The target is a DUF1659 domain-containing protein from Bacillales, possibly just one domain of it. Its binding site spans a strand, a helix and the loops that adjoin them.

Target sequence: MADQIPVSSTLRIDFETGLTEKGDIAFKRRSFTNIKTEATAEQLFSTAVAISSVQNYPMSEVTRVDTYSLIG

The starting design is an 89-residue helical minibinder: SLEEELEEIYRKAFAAALRLGRLQGSPFDEEDVDTIKDDALQVGYTAIDRAMDAIRGSAGERRRLFRRAARRMKEVRDRSIRTIRRRQQ

The two are predicted to dock like this:
């Protein structure tokens, strides 16, 4: 039976910067790795808000990406 | 004032870097700190540009304000770097 072990989390923040040449919404992404796996969604979101307060562009989406190691 | 606005940007950038660092454990990731500072620098340049647009003085007065603001922004950035590094254990 395989198992998974949490390794790390990444906080990903997308900012809406305008329109592309084709008229699609353009984004700027910031990714912050090596976040403790026990960080809560509330801690991550409040940190994203703090980071976004020193940005020229509005925050569009906040995502956590979790990485696991698989062992058998 | 412009100076107060730049100081507030510095304070926010420092607070954001500190919040992130606590979630990553100590010490602060240098690349992440630089990313936050670089984005804050752009906010500062926006504030400087707005101040320059508001001035109806001579070209000399505008150039003098721009040079002062640019120097201040560099000082704010450099102070942020030293403060964050001092907070690292």
């Amino acid at each position: 039976m395989a198992d998974q072990i949490p390794v790390s989390s990444t906080l990903r923040i997308d900012f809406e910067t305008g329109l592309t040449e084709k008229g699609d919404i353009a984004f700027k992404r910031r990714s912050f790795t090596n976040i403790k796996t026990e960080a809560t969604a509330e801690q991550l979101f409040s940190t994203a808000v703090a980071i976004s307060s020193v940005q020229n562009y509005p925050m569009s989406e906040v995502t956590r990406v979790d990485t696991y190691s698989l062992i058998g | 004032s412009l100076e107060e606005e730049l100081e507030e940007i510095y304070r926010k950038a420092f607070a954001a870097a500190l919040r992130l660092g606590r979630l990553q454990g100590s010490p602060f990731d240098e690349e992440d700190v630089d990313t936050i500072k670089d984005d804050a620098l752009q906010v500062g340049y926006t504030a400087i540009d707005r101040a320059m647009d508001a001035i109806r003085g001579s070209a000399g007065e505008r150039r003098r304000l721009f040079r002062r603001a640019a120097r201040r922004m560099k000082e704010v950035r450099d102070r942020s770097i030293r403060t964050i590094r001092r907070r690292q254990q």

All structures and binding outcomes here are computed, and none has been tested by experiment.

The target's strand carries K28, R30 and F32, followed by a loop containing T33 to K36. Its helix presents S46, T47, A50 and I51, then leads into V54, Q55 and N56. The binder meets this surface with its first two helices and their connecting loop. Every edit is made in the binder, and each variant is compared with the working design, the best one so far.

What do I9T, K12R and D39N do to the starting design?

Result: Predicted affinity falls sharply. In helix 2, the binder's D39 forms salt bridges with target K28 and R30 and a hydrogen bond to target Q55. Neutral N39 keeps only packing against that glutamine, and the binder's hydrogen bonds to target N56 also disappear. The missing charge is a plausible cause, though three edits act together. The starting design stays.

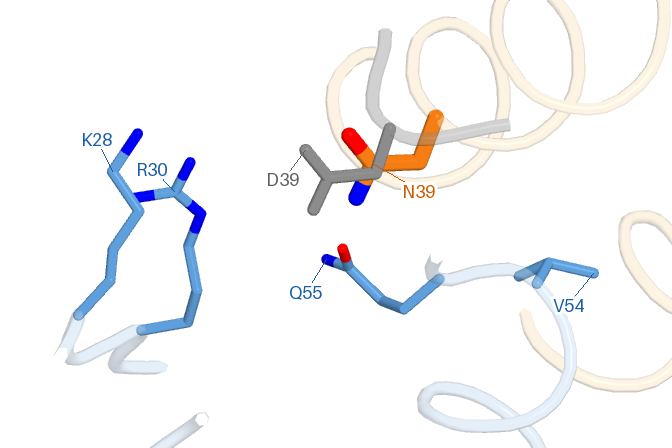
D39N beside target K28, R30, V54 and Q55, with the old side chain gray, the new one orange and target residues blue. Only one of the repeated predictions is pictured each time, with dashes for its possible hydrogen bonds; the discussion ignores those that don't recur across predictions.

How does the design respond to K12M, A13V and L20A?

Result: Computed binding goes down steeply, and no reliable bound arrangement emerges. In helix 1, the binder's K12 rests on target V54 and its L20 on target F32. Alanine may be too short to cover that aromatic ring, but the new contacts are unknown. Nothing is carried forward.

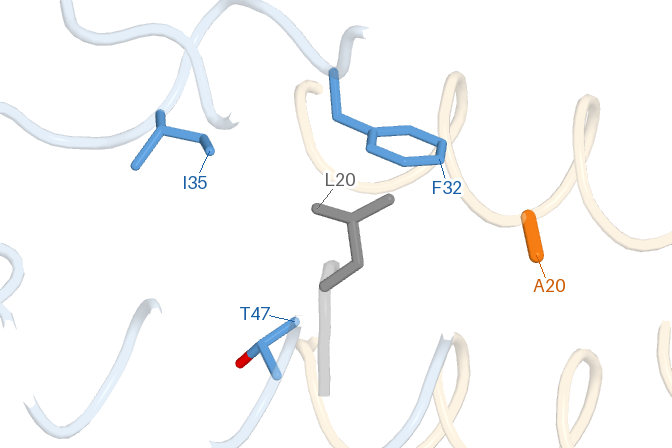
L20A near target F32, I35 and T47, with the variant overlaid on the earlier pose.

What follows from L20F, Q24T and Q42E?

Result: These edits are expected to reduce affinity greatly, and the binder cannot be placed with confidence. Its loop residue Q24 normally hydrogen-bonds to the backbone of target T33, which a shorter threonine may not reach. Phenylalanine could also fit poorly where leucine meets target F32. The starting design remains.

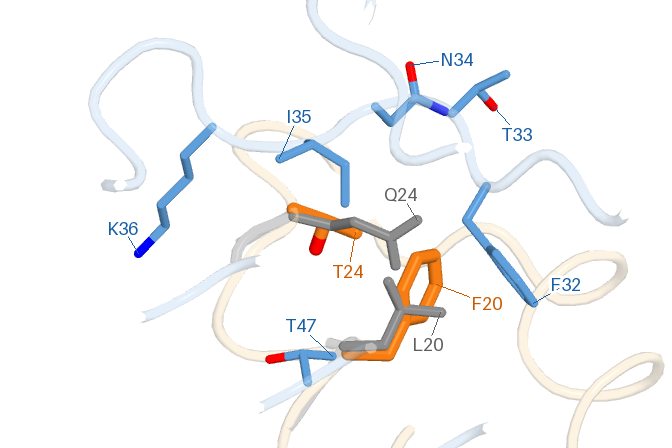
Q24T and L20F near target F32, T33, N34, I35 and T47.

What happens with K12R, R19M and R79L?

Result: Predicted affinity rises. In helix 1, the binder's R19 hydrogen-bonds to target S46 and leans on target T47. M19 gives up the bond but packs against both residues and target A50, suggesting that a flexible nonpolar chain suits this helix face. Binder position 12 shifts from target V54 to S53, while position 79 in helix 3 has no lasting target contact. No edit is tested alone, and all three enter the working design.

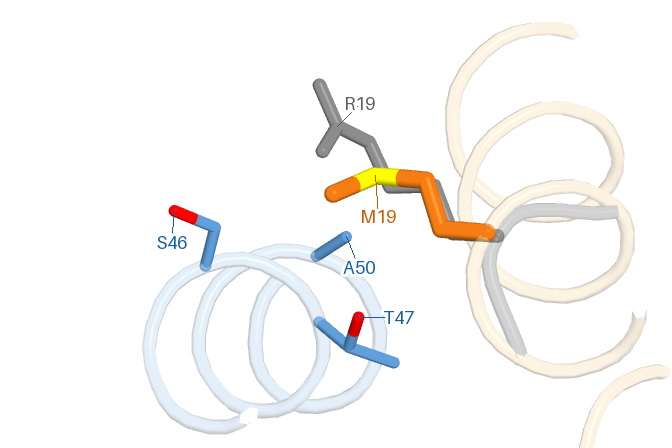
R19M beside target S46, T47 and A50.

How do A15E, R22A and E75A affect binding?

Result: Computed binding goes up. Binder positions 15 and 75 make no sustained target contact, and position 22 only grazes target K36 before and after. The binder's loop, however, gains contacts with target N34: Q24 packs against it and G25 hydrogen-bonds to it through the backbone. A few packing contacts are lost elsewhere. The benefit seems indirect, perhaps because the loop settles differently. All three edits join the working design.

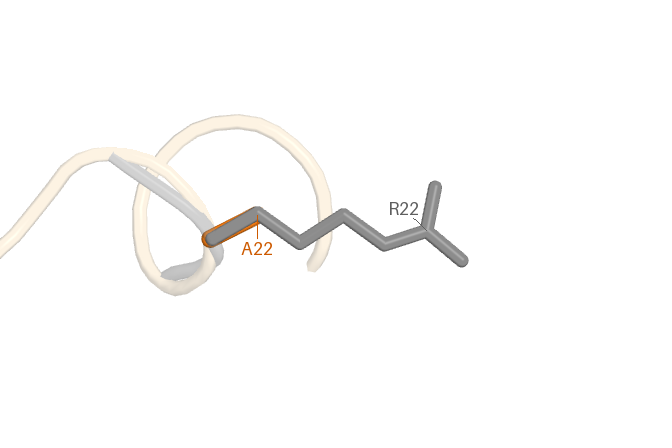
R22A, with no target residue near enough to draw.

What is the effect of L23V, D32E and V43I?

Result: Predicted affinity decreases markedly. At the end of helix 1, the binder's V23 keeps the backbone bond to target K36 but trades packing on target Q43 for A39. Binder M19 loses target A50 and binder L20 loses target T47, so the shorter side chain may unsettle this helix. The binder's E32 adds hydrogen bonds to target T33 and its I43 keeps the old partners, yet the set is dropped.

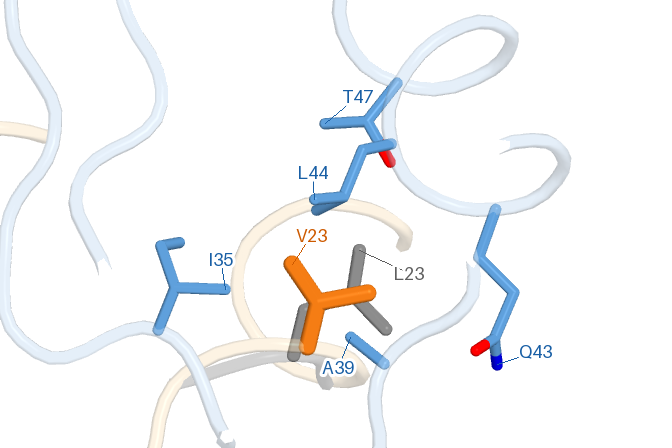
L23V among target I35, A39, Q43, L44 and T47.

Where do A13I, M19T and T35D lead?

Result: A large fall in affinity is predicted. The binder's T19 reaches only target T47, whereas methionine also covers target S46 and A50. Binder position 35 moves from target F32 to R30, and Q24 and G25 lose their hold on target N34. Position 13 still just brushes the target. Thinner packing and the loosened loop may both contribute, and the working design is unchanged.

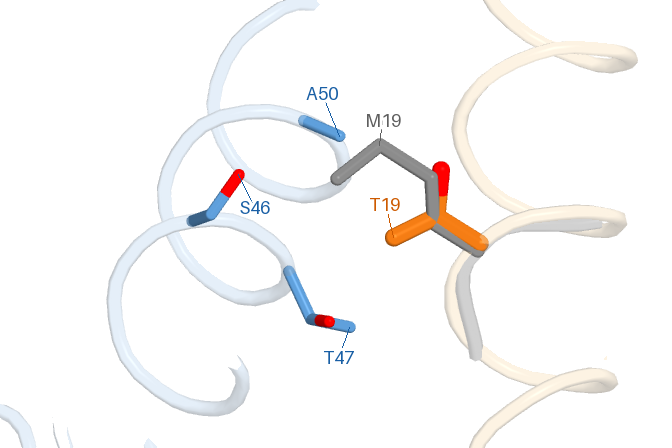
M19T beside target S46, T47 and A50.

How does the binder fare with A16N, Q24H and V43T?

Result: Computed binding drops steeply, with no trustworthy model of the complex. The binder's A16 sits against target A50 and I51, and its V43 against target V54, Q55 and N56. Polar replacements may be costly in these packed spots, and histidine may not reproduce the bond from binder Q24 to target T33. The edits are discarded.

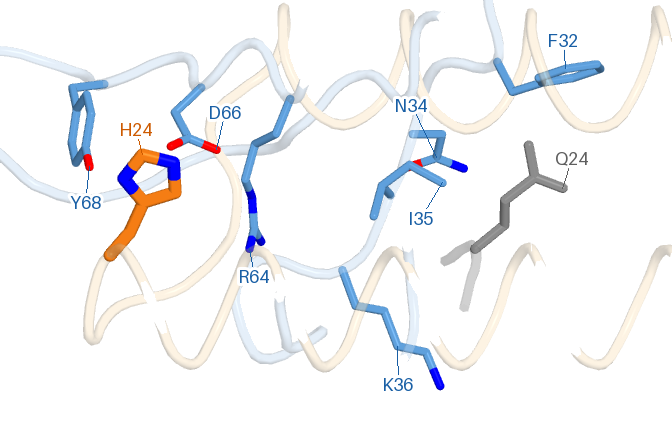
Q24H near target F32, N34, I35 and K36, with the variant overlaid on the earlier pose.

What comes of R12M, Q24L and D32E?

Result: This combination is expected to reduce affinity severely, and its placement is uncertain. Leucine has no side-chain group to replace the hydrogen bond from binder Q24 to the target's T33 backbone. The other edits alter residues resting on target V54 and F32, so the cause is unresolved. None is kept.

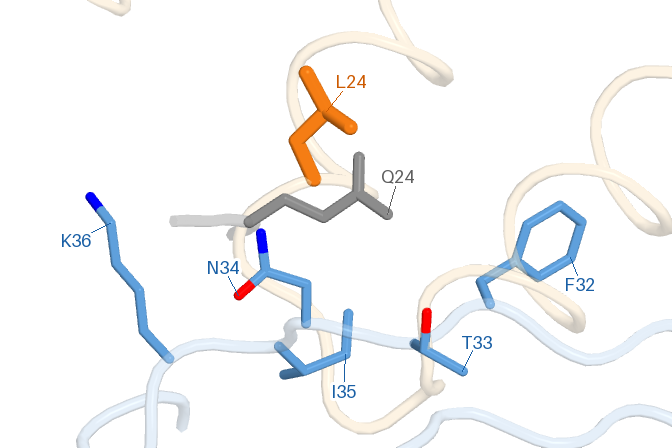
Q24L near target F32 to K36, with the variant overlaid on the earlier pose.

What changes with A16Y, L23D and Q24F?

Result: Predicted affinity falls a long way, and no dependable bound structure is found. Tyrosine probably crowds target A50 and I51. Aspartate puts a charge where the binder's leucine packs against target Q43 and L44, and phenylalanine cannot make the glutamine's hydrogen bond. The working design stands.

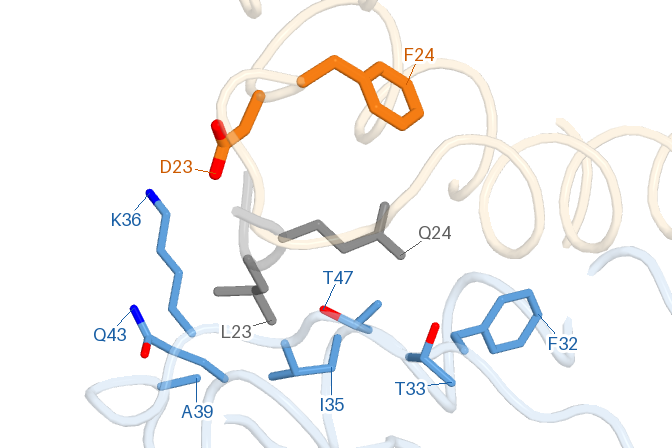
L23D and Q24F near target T33, I35, K36 and Q43, with the variant overlaid on the earlier pose.

What do A16G, D39E and V43I bring?

Result: Computed binding goes down sharply. The binder's G16 hardly reaches target A50 and I51, and its I43 stops packing on target N56. Binder E39 preserves the salt bridge to target R30 and the hydrogen bond to target Q55. Losing alanine's methyl group may matter, since glycine both leaves a gap and tends to destabilize helices. The variant is set aside.

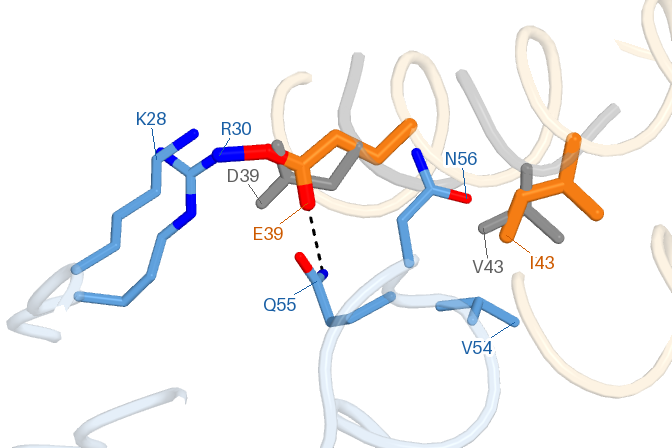
D39E and V43I near target K28, R30, V54, Q55 and N56.

How do A16L, L20M and A22V play out?

Result: Predicted affinity decreases greatly, with the binder's position left in doubt. All three edits are nonpolar, so shape is a likelier problem than polarity. Leucine may overfill the space by target A50 and I51, and methionine may fit target F32 and T47 less neatly than binder L20 does. Nothing is adopted.

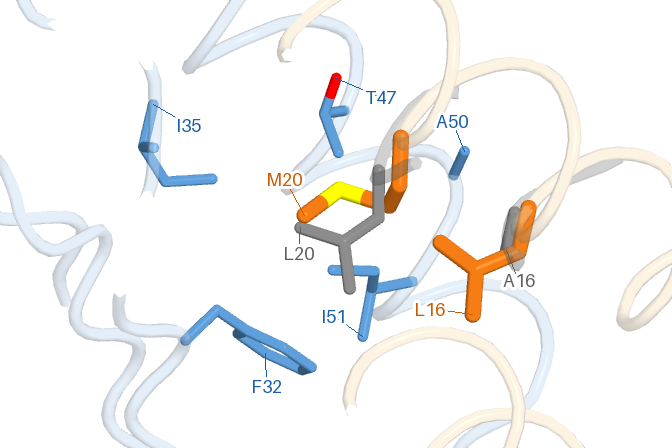
L20M and A16L near target F32, I35, T47, A50 and I51.

What is the outcome of R12Y, D39L and Q42M?

Result: The edits are expected to reduce affinity substantially, and no convincing complex forms in the model. Leucine can replace neither the salt bridge from binder D39 to target R30 nor its hydrogen bond to target Q55. The changes beside target V54 and N56 may add to the loss. The working design is retained.

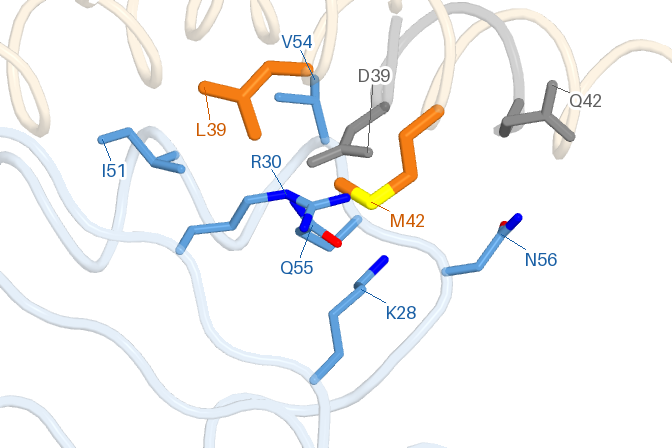
D39L and Q42M near target K28, R30, Q55 and N56, with the variant overlaid on the earlier pose.

What happens under R12P, D39Q and A40E?

Result: Predicted affinity falls heavily, and the binding arrangement is unresolved. Proline may disrupt the binder's first helix, while glutamine removes the charge facing target R30. Glutamate puts a large charged group where binder A40 meets the nonpolar target V54. Any of these could be responsible, and none is carried forward.

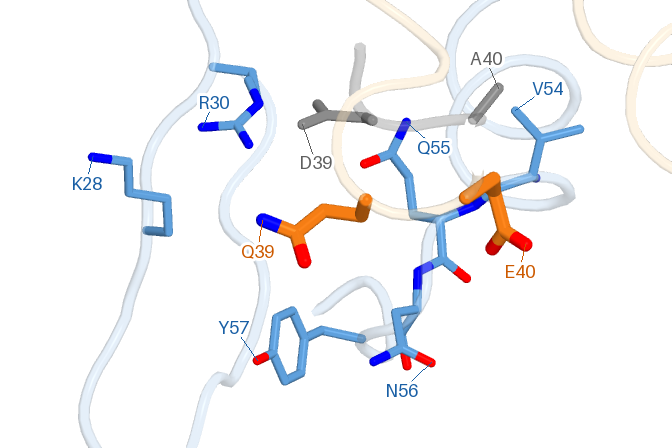
D39Q and A40E near target K28, R30, V54, Q55 and N56.

How does binding respond to E8A, S26D and A51E?

Result: Computed binding goes down. None of these binder positions touches the target consistently, before or after. Even so, binder Q24 and G25 lose their contacts with target N34, despite some added packing elsewhere. S26D lies in the same loop and might change its shape. The working design holds.

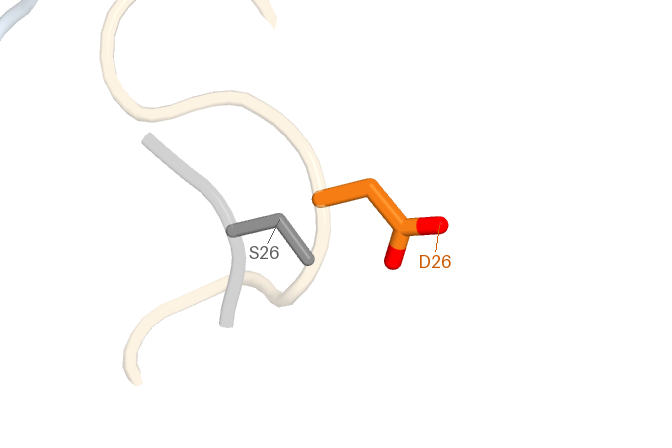
S26D, with no target residue within drawing range.

What do A13W, D39Y and T46H do?

Result: Predicted affinity decreases steeply. The binder's Y39 packs broadly against target F15, R30, I51, V54 and Q55 and hydrogen-bonds to that arginine, but the salt bridge is gone. Binder H46 loses threonine's bond to target N56, and binder A40 and V43 come away from target V54, while W13 only skims it. The bulky ring may be displacing helix 2. The edits are not kept.

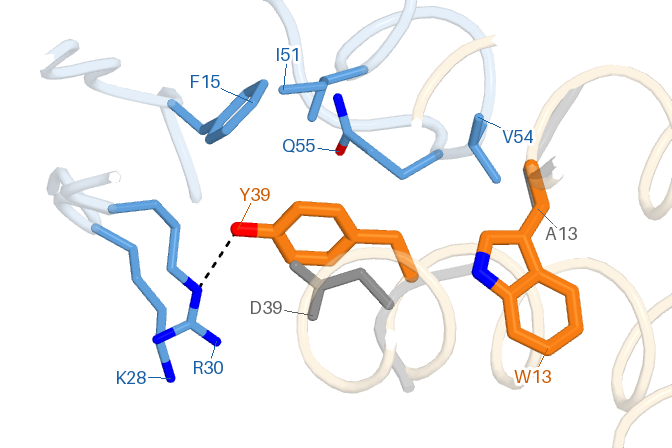
D39Y and A13W near target F15, K28, R30, I51, V54 and Q55.

The best design overall carries K12R, A15E, R19M, R22A, E75A and R79L. Its interface is modelled with confidence, and its predicted affinity is far above that of the starting design.

Final sequence: SLEEELEEIYRRAFEAALMLGALQGSPFDEEDVDTIKDDALQVGYTAIDRAMDAIRGSAGERRRLFRRAARRMKAVRDLSIRTIRRRQQ

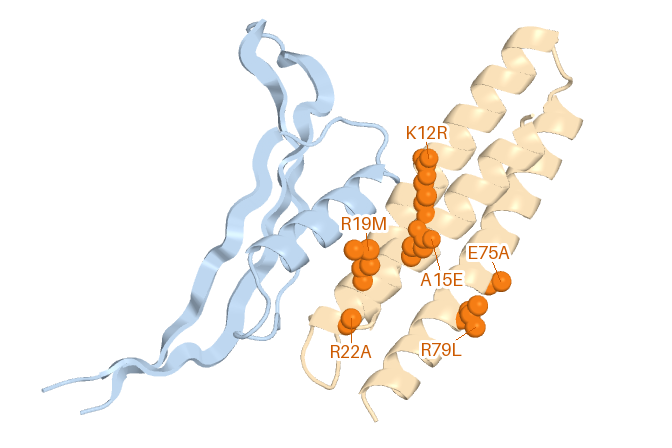
The final complex, with the target pale blue, the binder pale orange and side chains that differ from the start as orange spheres.

What does this target want from a binder? Because the edits come in groups, the preferences at single positions are inferences. Along helix 1, the predictions favor a small alanine at 16 against target A50 and I51, a flexible methionine at 19 across the target's helix, and leucines at 20 and 23 against target F32 and L44 respectively. In the loop, they favor Q24 bonding to the backbone of target T33, with the backbone of G25 and P27 holding target N34.

Along helix 2, the predictions favor D32, T35 and I36 around target F32, and aspartate at 39 paired with target R30 and Q55. Compact A40 and V43 cover target V54, and T46 hydrogen-bonds to target N56. They argue against resizing position 16, shortening the side chains at 19, 20 or 23, replacing Q24, removing the charge at 39, or disturbing the loop's hold on target N34.